The binder covered a surface of the YcfA family protein made mostly of β-strand, with a short loop at one end and a helix alongside. Valines and isoleucines there offered hydrophobic packing, while exposed backbone offered hydrogen bonds.

The target sequence was: MAKLPNPTGEELIAALQKIGFCVIRQKGSHVRMKHEDNRVVSIPVHAGKTIGKGLLLKILRDTDLSKDELLDILR

The starting antibody Fv was: VH: EVQLVQSGAEVKKPGESLKISCKGSGYNFLENAIGWVRQMPGKGLEWMGLILPRFGITEYSPSFQGQVTISADKSITTAYLQWSSLKASDTAMYYCARIEMEEPPLFPSWGQGTLVTVSS VL: DIVMTQTPLSSPVTLGQPASISCRSSQSLVFQDGEIALSWLQQRPGQPPRLLIYEGSKRFSGVPDRFSGSGAGTDFTLKISRVEAEDVGVYYCMQYYNRPLTFGGGTKVEIK

Computed backbone of the complex, before any changes:
Amino acid sequence: MAKLPNPTGEELIAALQKIGFCVIRQKGSHVRMKHEDNRVVSIPVHAGKTIGKGLLLKILRDTDLSKDELLDILR
Amino acid sequence: EVQLVQSGAEVKKPGESLKISCKGSGYNFLENAIGWVRQMPGKGLEWMGLILPRFGITEYSPSFQGQVTISADKSITTAYLQWSSLKASDTAMYYCARIEMEEPPLFPSWGQGTLVTVSS
Amino acid sequence: DIVMTQTPLSSPVTLGQPASISCRSSQSLVFQDGEIALSWLQQRPGQPPRLLIYEGSKRFSGVPDRFSGSGAGTDFTLKISRVEAEDVGVYYCMQYYNRPLTFGGGTKVEIK
Repeated sequence: MAKLPNPTGEELIAALQKIGFCVIRQKGSHVRMKHEDNRVVSIPVHAGKTIGKGLLLKILRDTDLSKDELLDILR
Repeated sequence: EVQLVQSGAEVKKPGESLKISCKGSGYNFLENAIGWVRQMPGKGLEWMGLILPRFGITEYSPSFQGQVTISADKSITTAYLQWSSLKASDTAMYYCARIEMEEPPLFPSWGQGTLVTVSS
Repeated sequence: DIVMTQTPLSSPVTLGQPASISCRSSQSLVFQDGEIALSWLQQRPGQPPRLLIYEGSKRFSGVPDRFSGSGAGTDFTLKISRVEAEDVGVYYCMQYYNRPLTFGGGTKVEIK
């Protein structure tokens, strides 16, 4: 079982871009991304801050990613 | 008044580097994206990519990934398009555009264009 | 990439007469909620592009009502009900259904 990573918002957005998510909205500190298969996710971006575990688990559900898949695209 | 003012025309040789600029004023630079569009002589429009200046997040069209660098300097409300090594095929007009990142994306403002000529 | 095909390439028009520009996409531009992911841009001679129509048929702020957009699925039309001298230029359709954004090849409207 892979451990849950601690990415920043910027790192997570860059990782999601690798698998086809595109930025479609910016509102305040939040970036909304969409994949052509209609998966959507919102990522908070605060300089130097990692994404909290609860929110990261929600993002995995919204993107249909396993922990292992997330770790692979963050590398 | 909203303005996007681009740097002046450039005449370069193949292999030279170039960085052209797009200075935004009259709107919240950090709440909008800046996109770049190429128009080759006598041709149509091509999407190159965008930047979210607030975060430094970029997105490139696949045709331009690795071919150009999009960047921004928030302190002077300026976005940049940059080549490390120009080719003759880079000869074109380059436009920047302000993008209200909505669904749908709106393009309410455009720069005047920067003509880049690359010839030996 | 979604291919956008415009016709005609050139549309010479008598002042005050209508013009009609066609755009065809290689796949549907309609989202599941019915929203149409198509814009029309105008580029007057020597000027940057300007947004005219978004969502297939919605006029952008400050665009005269002689411009109208219609269509669904893969076939879209921009109409100018009465062409004025200031309407000379090249018109592009653009899709934002998928990335990258792609444009039609352009249609030149000119006064004959």

All structures and binding outcomes here were predicted by computer, and none was measured. Binder residues are marked HC (heavy chain) or LC (light chain), unmarked residues are the target's, and numbering is sequential along each chain.

The first candidate combined HC L52G, HC R54K and HC M101R. HC L52 had rested against V23 and V31, HC R54 had hydrogen-bonded to the G28 backbone, and HC M101 had lain along V23 through Q26. The set was predicted to be very harmful. No reliable pose emerged, plausibly because it removed one hydrophobic side chain and put a charge in place of another.

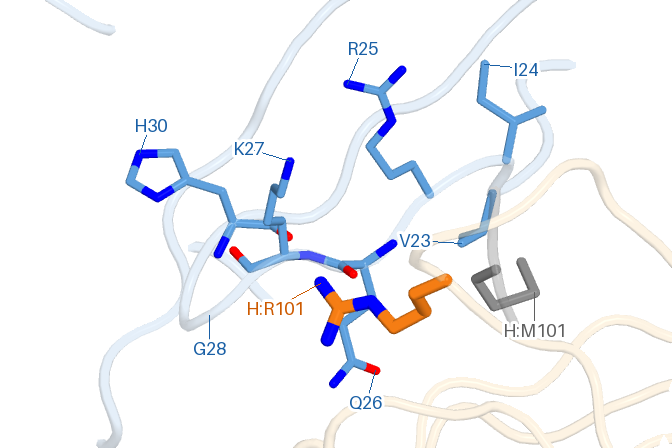
HC M101R laid onto the earlier pose near V23 through G28, with the old side chain gray, the new one orange and target residues blue. The close-ups each come from a single predicted structure, whose polar contacts are dashed; the discussion ignores those that don't recur across predictions.

The next candidate paired HC R54N with HC F55H, changing the arginine bonded to G28 and a ring nestled among Q26, S29, V31 and V45. This was predicted to be severely harmful, and the binder could not be placed with confidence. The smaller, more polar histidine may have suited the valines poorly, although neither replacement was tested alone.

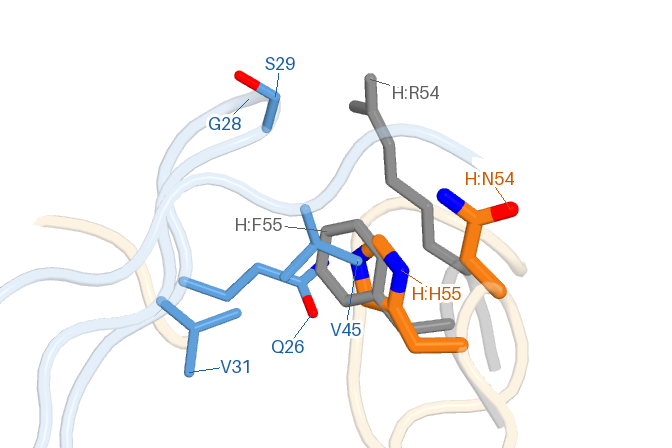
HC F55H and HC R54N beside Q26, G28, S29, V31 and V45.

HC L30S, HC E59W and LC R99I followed. The HC L30 backbone had bonded to Q26, while HC E59 and LC R99 each touched C22 and bonded to the V23 backbone. The combination was predicted to be very harmful. It gave no trustworthy pose, perhaps because both polar partners of V23 were changed at once, or because tryptophan was too bulky.

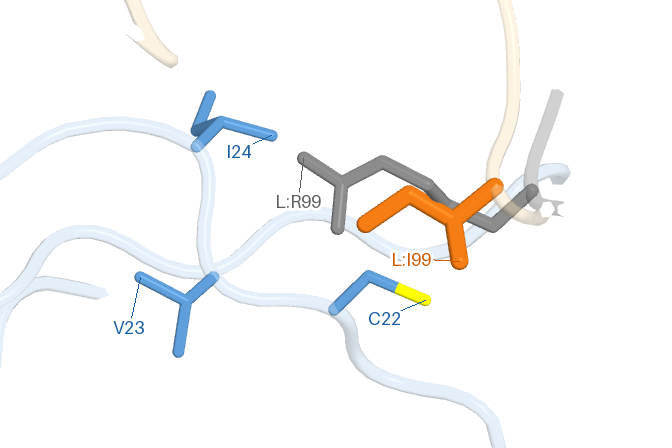
LC R99I laid onto the earlier pose, next to C22, V23 and I24.

Again on the starting design, HC E59D shortened the acid at C22 and V23, and LC F31L replaced a ring that only grazed K34. The pair was predicted to be helpful and became the current lead. HC D59 kept the C22 contact and the backbone bond while also packing against V23, and LC L31 still just brushed K34. A closer fit at V23 may have contributed, but the two effects could not be separated.

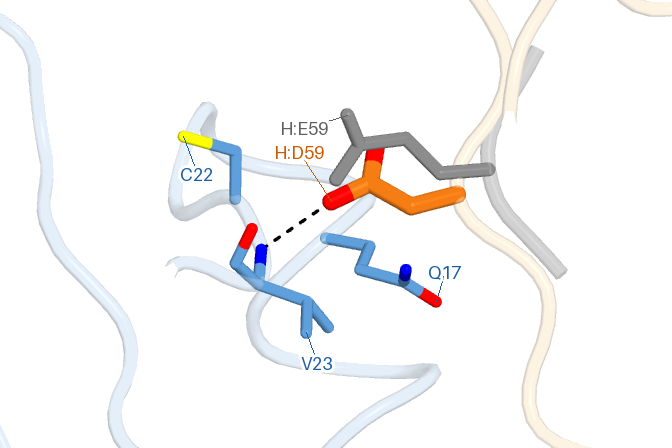
HC E59D with Q17, C22 and V23.

The following candidate reversed that shortening with HC D59E and added HC P104G and LC Y97L. HC D59 had engaged C22 and V23, HC P104 had no lasting contact, and LC Y97 had bonded to K34 through its backbone. These replacements were predicted to be helpful, and all were carried into the current lead alongside LC L31.

HC E59 resumed its original contacts, and LC L97 kept the K34 bond. In CDR-H3, the backbones of HC G104 and HC E100 now bonded to R25, and HC E102 met K27. Exchanging rigid proline for flexible glycine probably let this loop settle against the strand, though glycine was not tested alone.

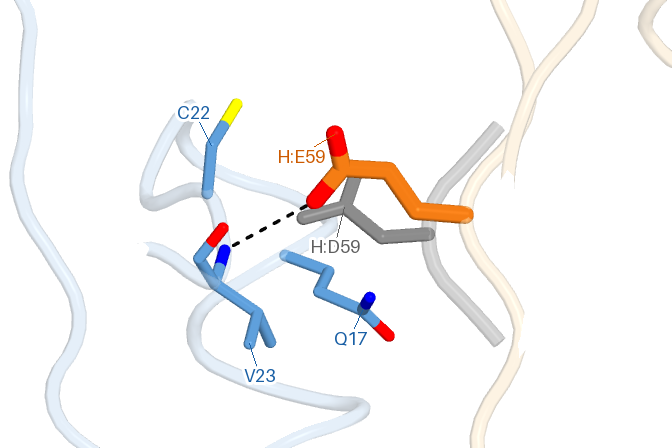
HC D59E with Q17, C22 and V23.

HC G104T and LC I36T then changed the glycine bonded to R25 and an isoleucine with no stable contact. They were predicted to be harmful. Neither threonine engaged the target, HC E100 also lost its R25 bond, and HC M101 traded packing at Q26 for V23. A β-branched residue may have disfavored the loop shape that glycine allowed.

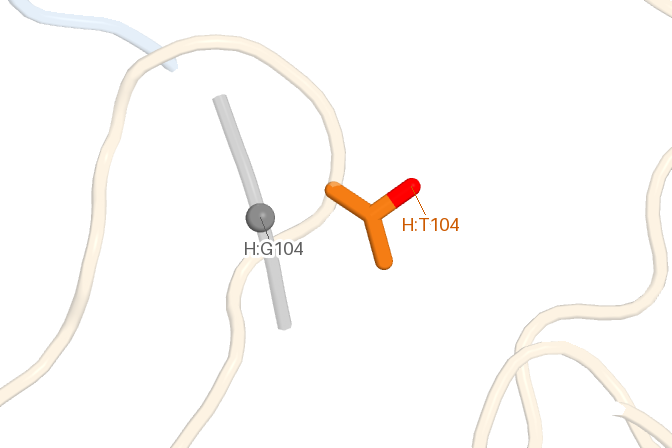
HC G104T, with the old binder laid onto the new pose.

Next came HC P105M, HC F107L and LC L31F. Neither HC residue had held a steady contact, and LC L31 had skimmed K34. The trio was predicted to be harmful. LC F31 packed against K34 and LC N98 bonded to it, but HC L52 lost V31, and the backbone bonds from HC E100 to R25 and HC M101 to Q26 disappeared. The new HC side chains stayed off the target, suggesting an indirect effect on loop shape.

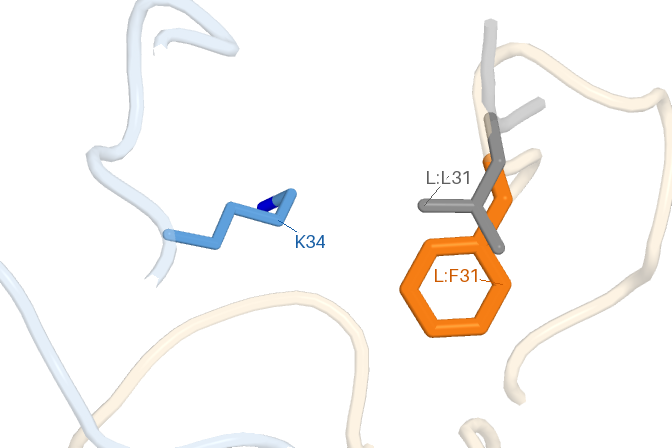
LC L31F beside K34.

Another candidate joined HC E31D, HC P105M and LC A37F. Of the old residues, only HC E31 had reached the target, lightly touching Q26 and G28. This set was predicted to be harmful. HC D31 brushed only Q26, and the other two made no steady contact. LC N98 gained the K34 bond, but HC L52 lost V31, HC E100 lost R25, and HC M101 shifted its packing from Q26 to V23. The added bulk of LC F37 might have displaced neighboring loops.

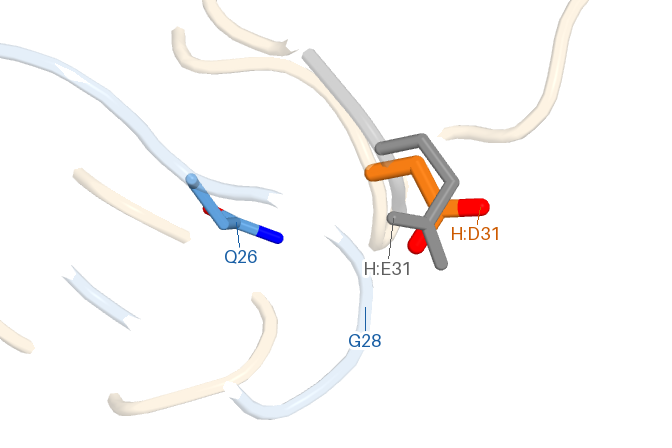
HC E31D near Q26 and G28.

HC E59I, HC M101V and HC G104W were tried together. HC E59 had engaged C22 and V23, HC M101 had covered I24 through Q26 with a backbone bond to Q26, and HC G104 had bonded to R25. The change was predicted to be highly harmful and left no dependable pose. Any of the three could have contributed: isoleucine has no side-chain hydrogen bonding, valine lacks methionine's reach, and tryptophan needs far more room than glycine.

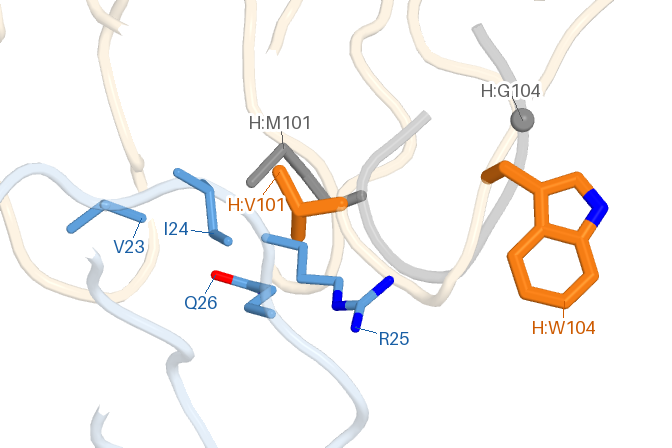
HC M101V and HC G104W with V23 through Q26.

HC P108A and LC L31F altered a proline without stable target contact and the leucine at the fringe of K34. Together they were predicted to be harmful. HC A108 stayed off the target, while LC F31 packed against K34 and LC N98 bonded to it. These contacts did not explain the decline.

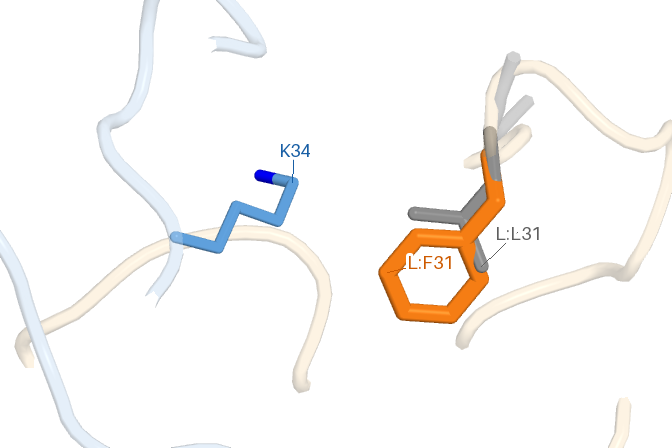
LC L31F and the target's K34.

The next replacements were HC R54K, HC G104S and LC R99M, at residues that had bonded to G28, R25 and V23, respectively. They were predicted to be harmless, with little net change, so the current lead stood. HC K54 kept the G28 bond, HC S104 grazed R25, and LC M99 held C22 without the V23 bond. HC E100 lost R25 and LC N98 lost E36. New bonds from HC E103 to R25 and HC E59 to Q17 may have compensated.

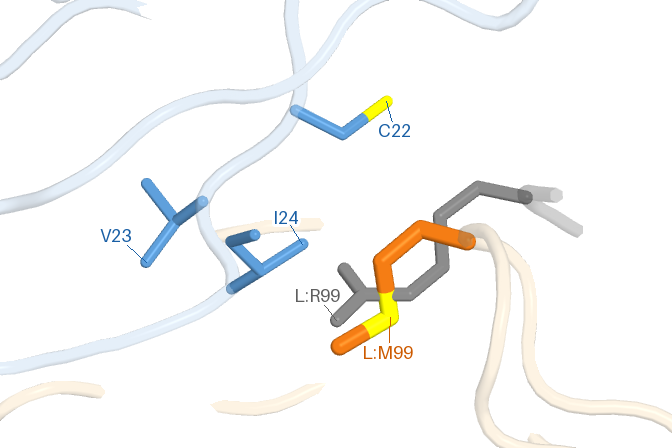
LC R99M against C22, V23 and I24.

HC P105M and LC L31F were then tried as a pair, replacing a noncontacting proline and the leucine that brushed K34. The pair was predicted to be harmless but no improvement, and was not kept. LC F31 and LC N98 engaged K34, while HC L52 lost V31, HC E100 lost R25, and HC M101 moved its packing from Q26 to V23. The earlier harmful trio differed only by HC F107L, implicating that replacement and suggesting that the phenylalanine supported CDR-H3.

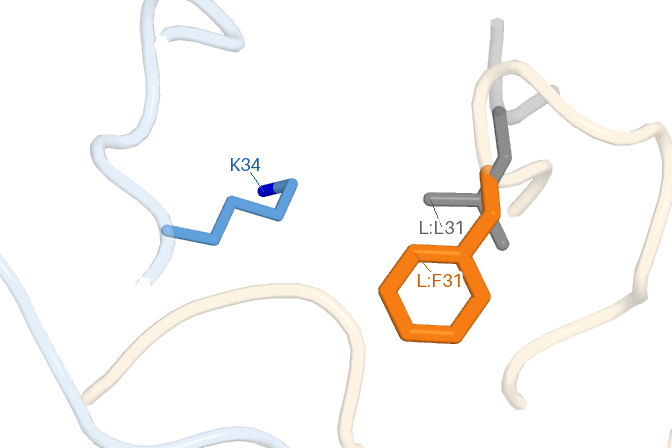
LC L31F shown with K34.

HC M101W and LC L31E changed the methionine lying along I24 through Q26 and the leucine near K34. This candidate was predicted to be harmful. HC W101 covered V23 through Q26 but lacked the backbone bond to Q26, and LC E31 made no lasting contact. The links from HC E100 to R25, HC E102 to K27 and LC L97 to K34 also went. The large ring may have pushed the loop backbone away, although the glutamate could share the blame.

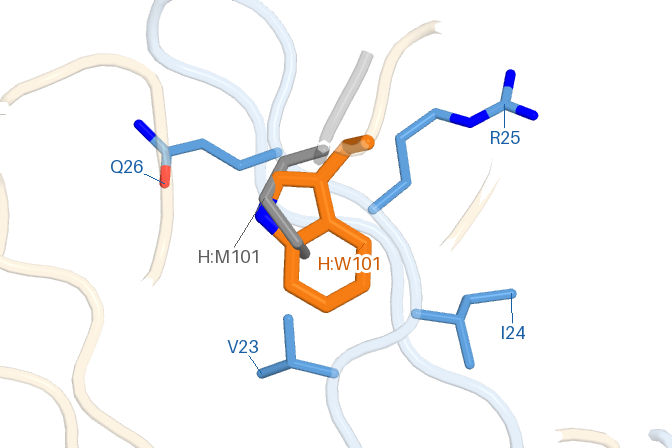
HC M101W along V23, I24, R25 and Q26.

HC E31D, HC R54E and LC R99M altered a light contact with Q26 and G28, the arginine on G28, and the arginine at C22 and V23. The set was predicted to be harmless, roughly matching the current lead without displacing it. HC D31 left the target, HC E54 bonded to Q26, and LC M99 packed against C22 and I24. Gains at Q17, I24 and K34 seemingly offset losses elsewhere at R25, Q26 and E36, so even a charge reversal was accommodated.

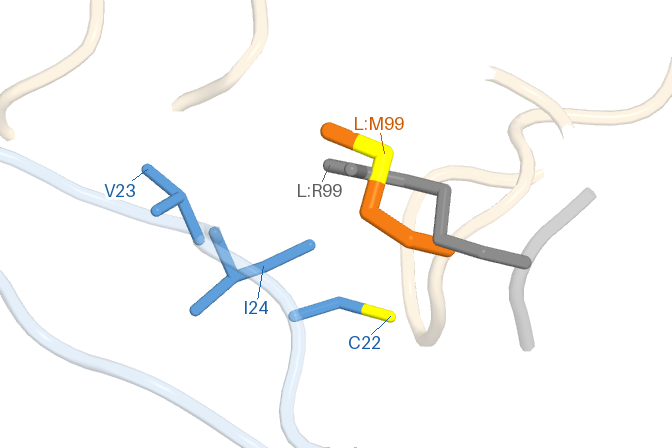
LC R99M beside C22, V23 and I24.

HC E31G and HC G104H replaced the glutamate skimming Q26 and G28 and the glycine bonded to R25. They were predicted to be harmful. HC G31 grazed Q26, HC H104 held no contact, HC E100 lost R25, and HC E102 lost K27. This again fitted a need for a small residue at HC position 104, without isolating it.

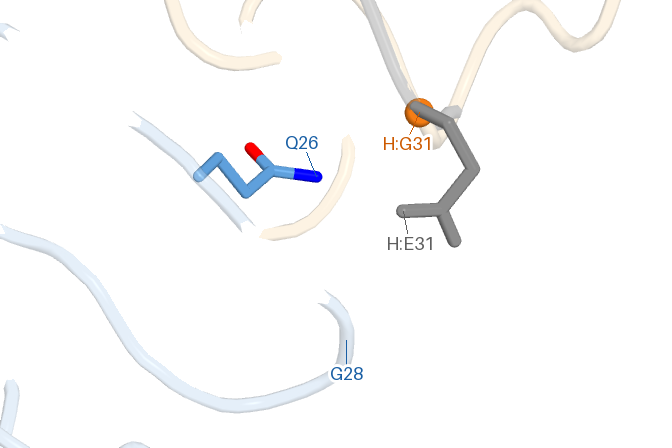
HC E31G near Q26 and G28.

The best design overall was the fifth candidate, which differed from the start by HC P104G, LC F31L and LC Y97L and was predicted to bind far better, with a confidently modelled interface.

Its sequence was: VH: EVQLVQSGAEVKKPGESLKISCKGSGYNFLENAIGWVRQMPGKGLEWMGLILPRFGITEYSPSFQGQVTISADKSITTAYLQWSSLKASDTAMYYCARIEMEEGPLFPSWGQGTLVTVSS VL: DIVMTQTPLSSPVTLGQPASISCRSSQSLVLQDGEIALSWLQQRPGQPPRLLIYEGSKRFSGVPDRFSGSGAGTDFTLKISRVEAEDVGVYYCMQYLNRPLTFGGGTKVEIK

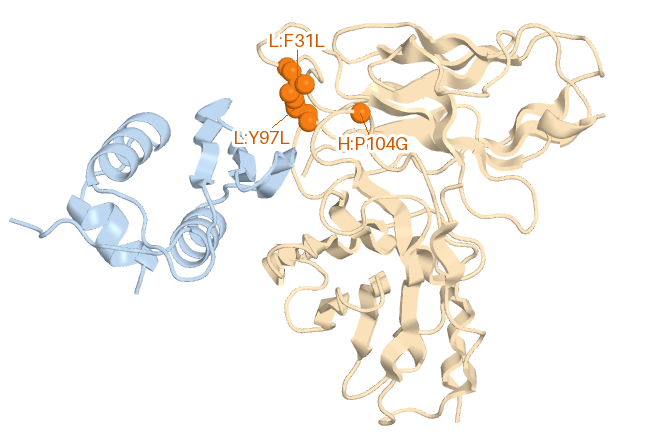
The whole final complex, with the target pale blue, the binder pale orange and side chains that differ from the start as orange spheres.

The predictions favored hydrophobic cover of the strands combined with backbone hydrogen bonding. HC L52 and HC F55 supplied aliphatic and aromatic packing over V23, V31 and V45, while HC I57 and HC T58 met the helix at I13 and Q17. An acid at HC position 59, either glutamate or aspartate, bonded to the V23 backbone. CDR-H3 did best with a long, flexible methionine at HC position 101 along I24 through Q26, and glycine at HC position 104 beside R25, where serine was also tolerated in combination. Likewise in combination, HC position 54 accepted lysine or glutamate and LC position 99 accepted methionine, while extra contact with K34 brought no net gain.

The predictions disfavored candidates that stripped the hydrophobic side chains from HC L52 or HC F55, made HC position 59 hydrophobic, put charged, branched or bulky residues at HC position 101, or went larger than serine at HC position 104, though each of these came with other replacements. They also disfavored shrinking HC F107, even though it made no steady contact with the target.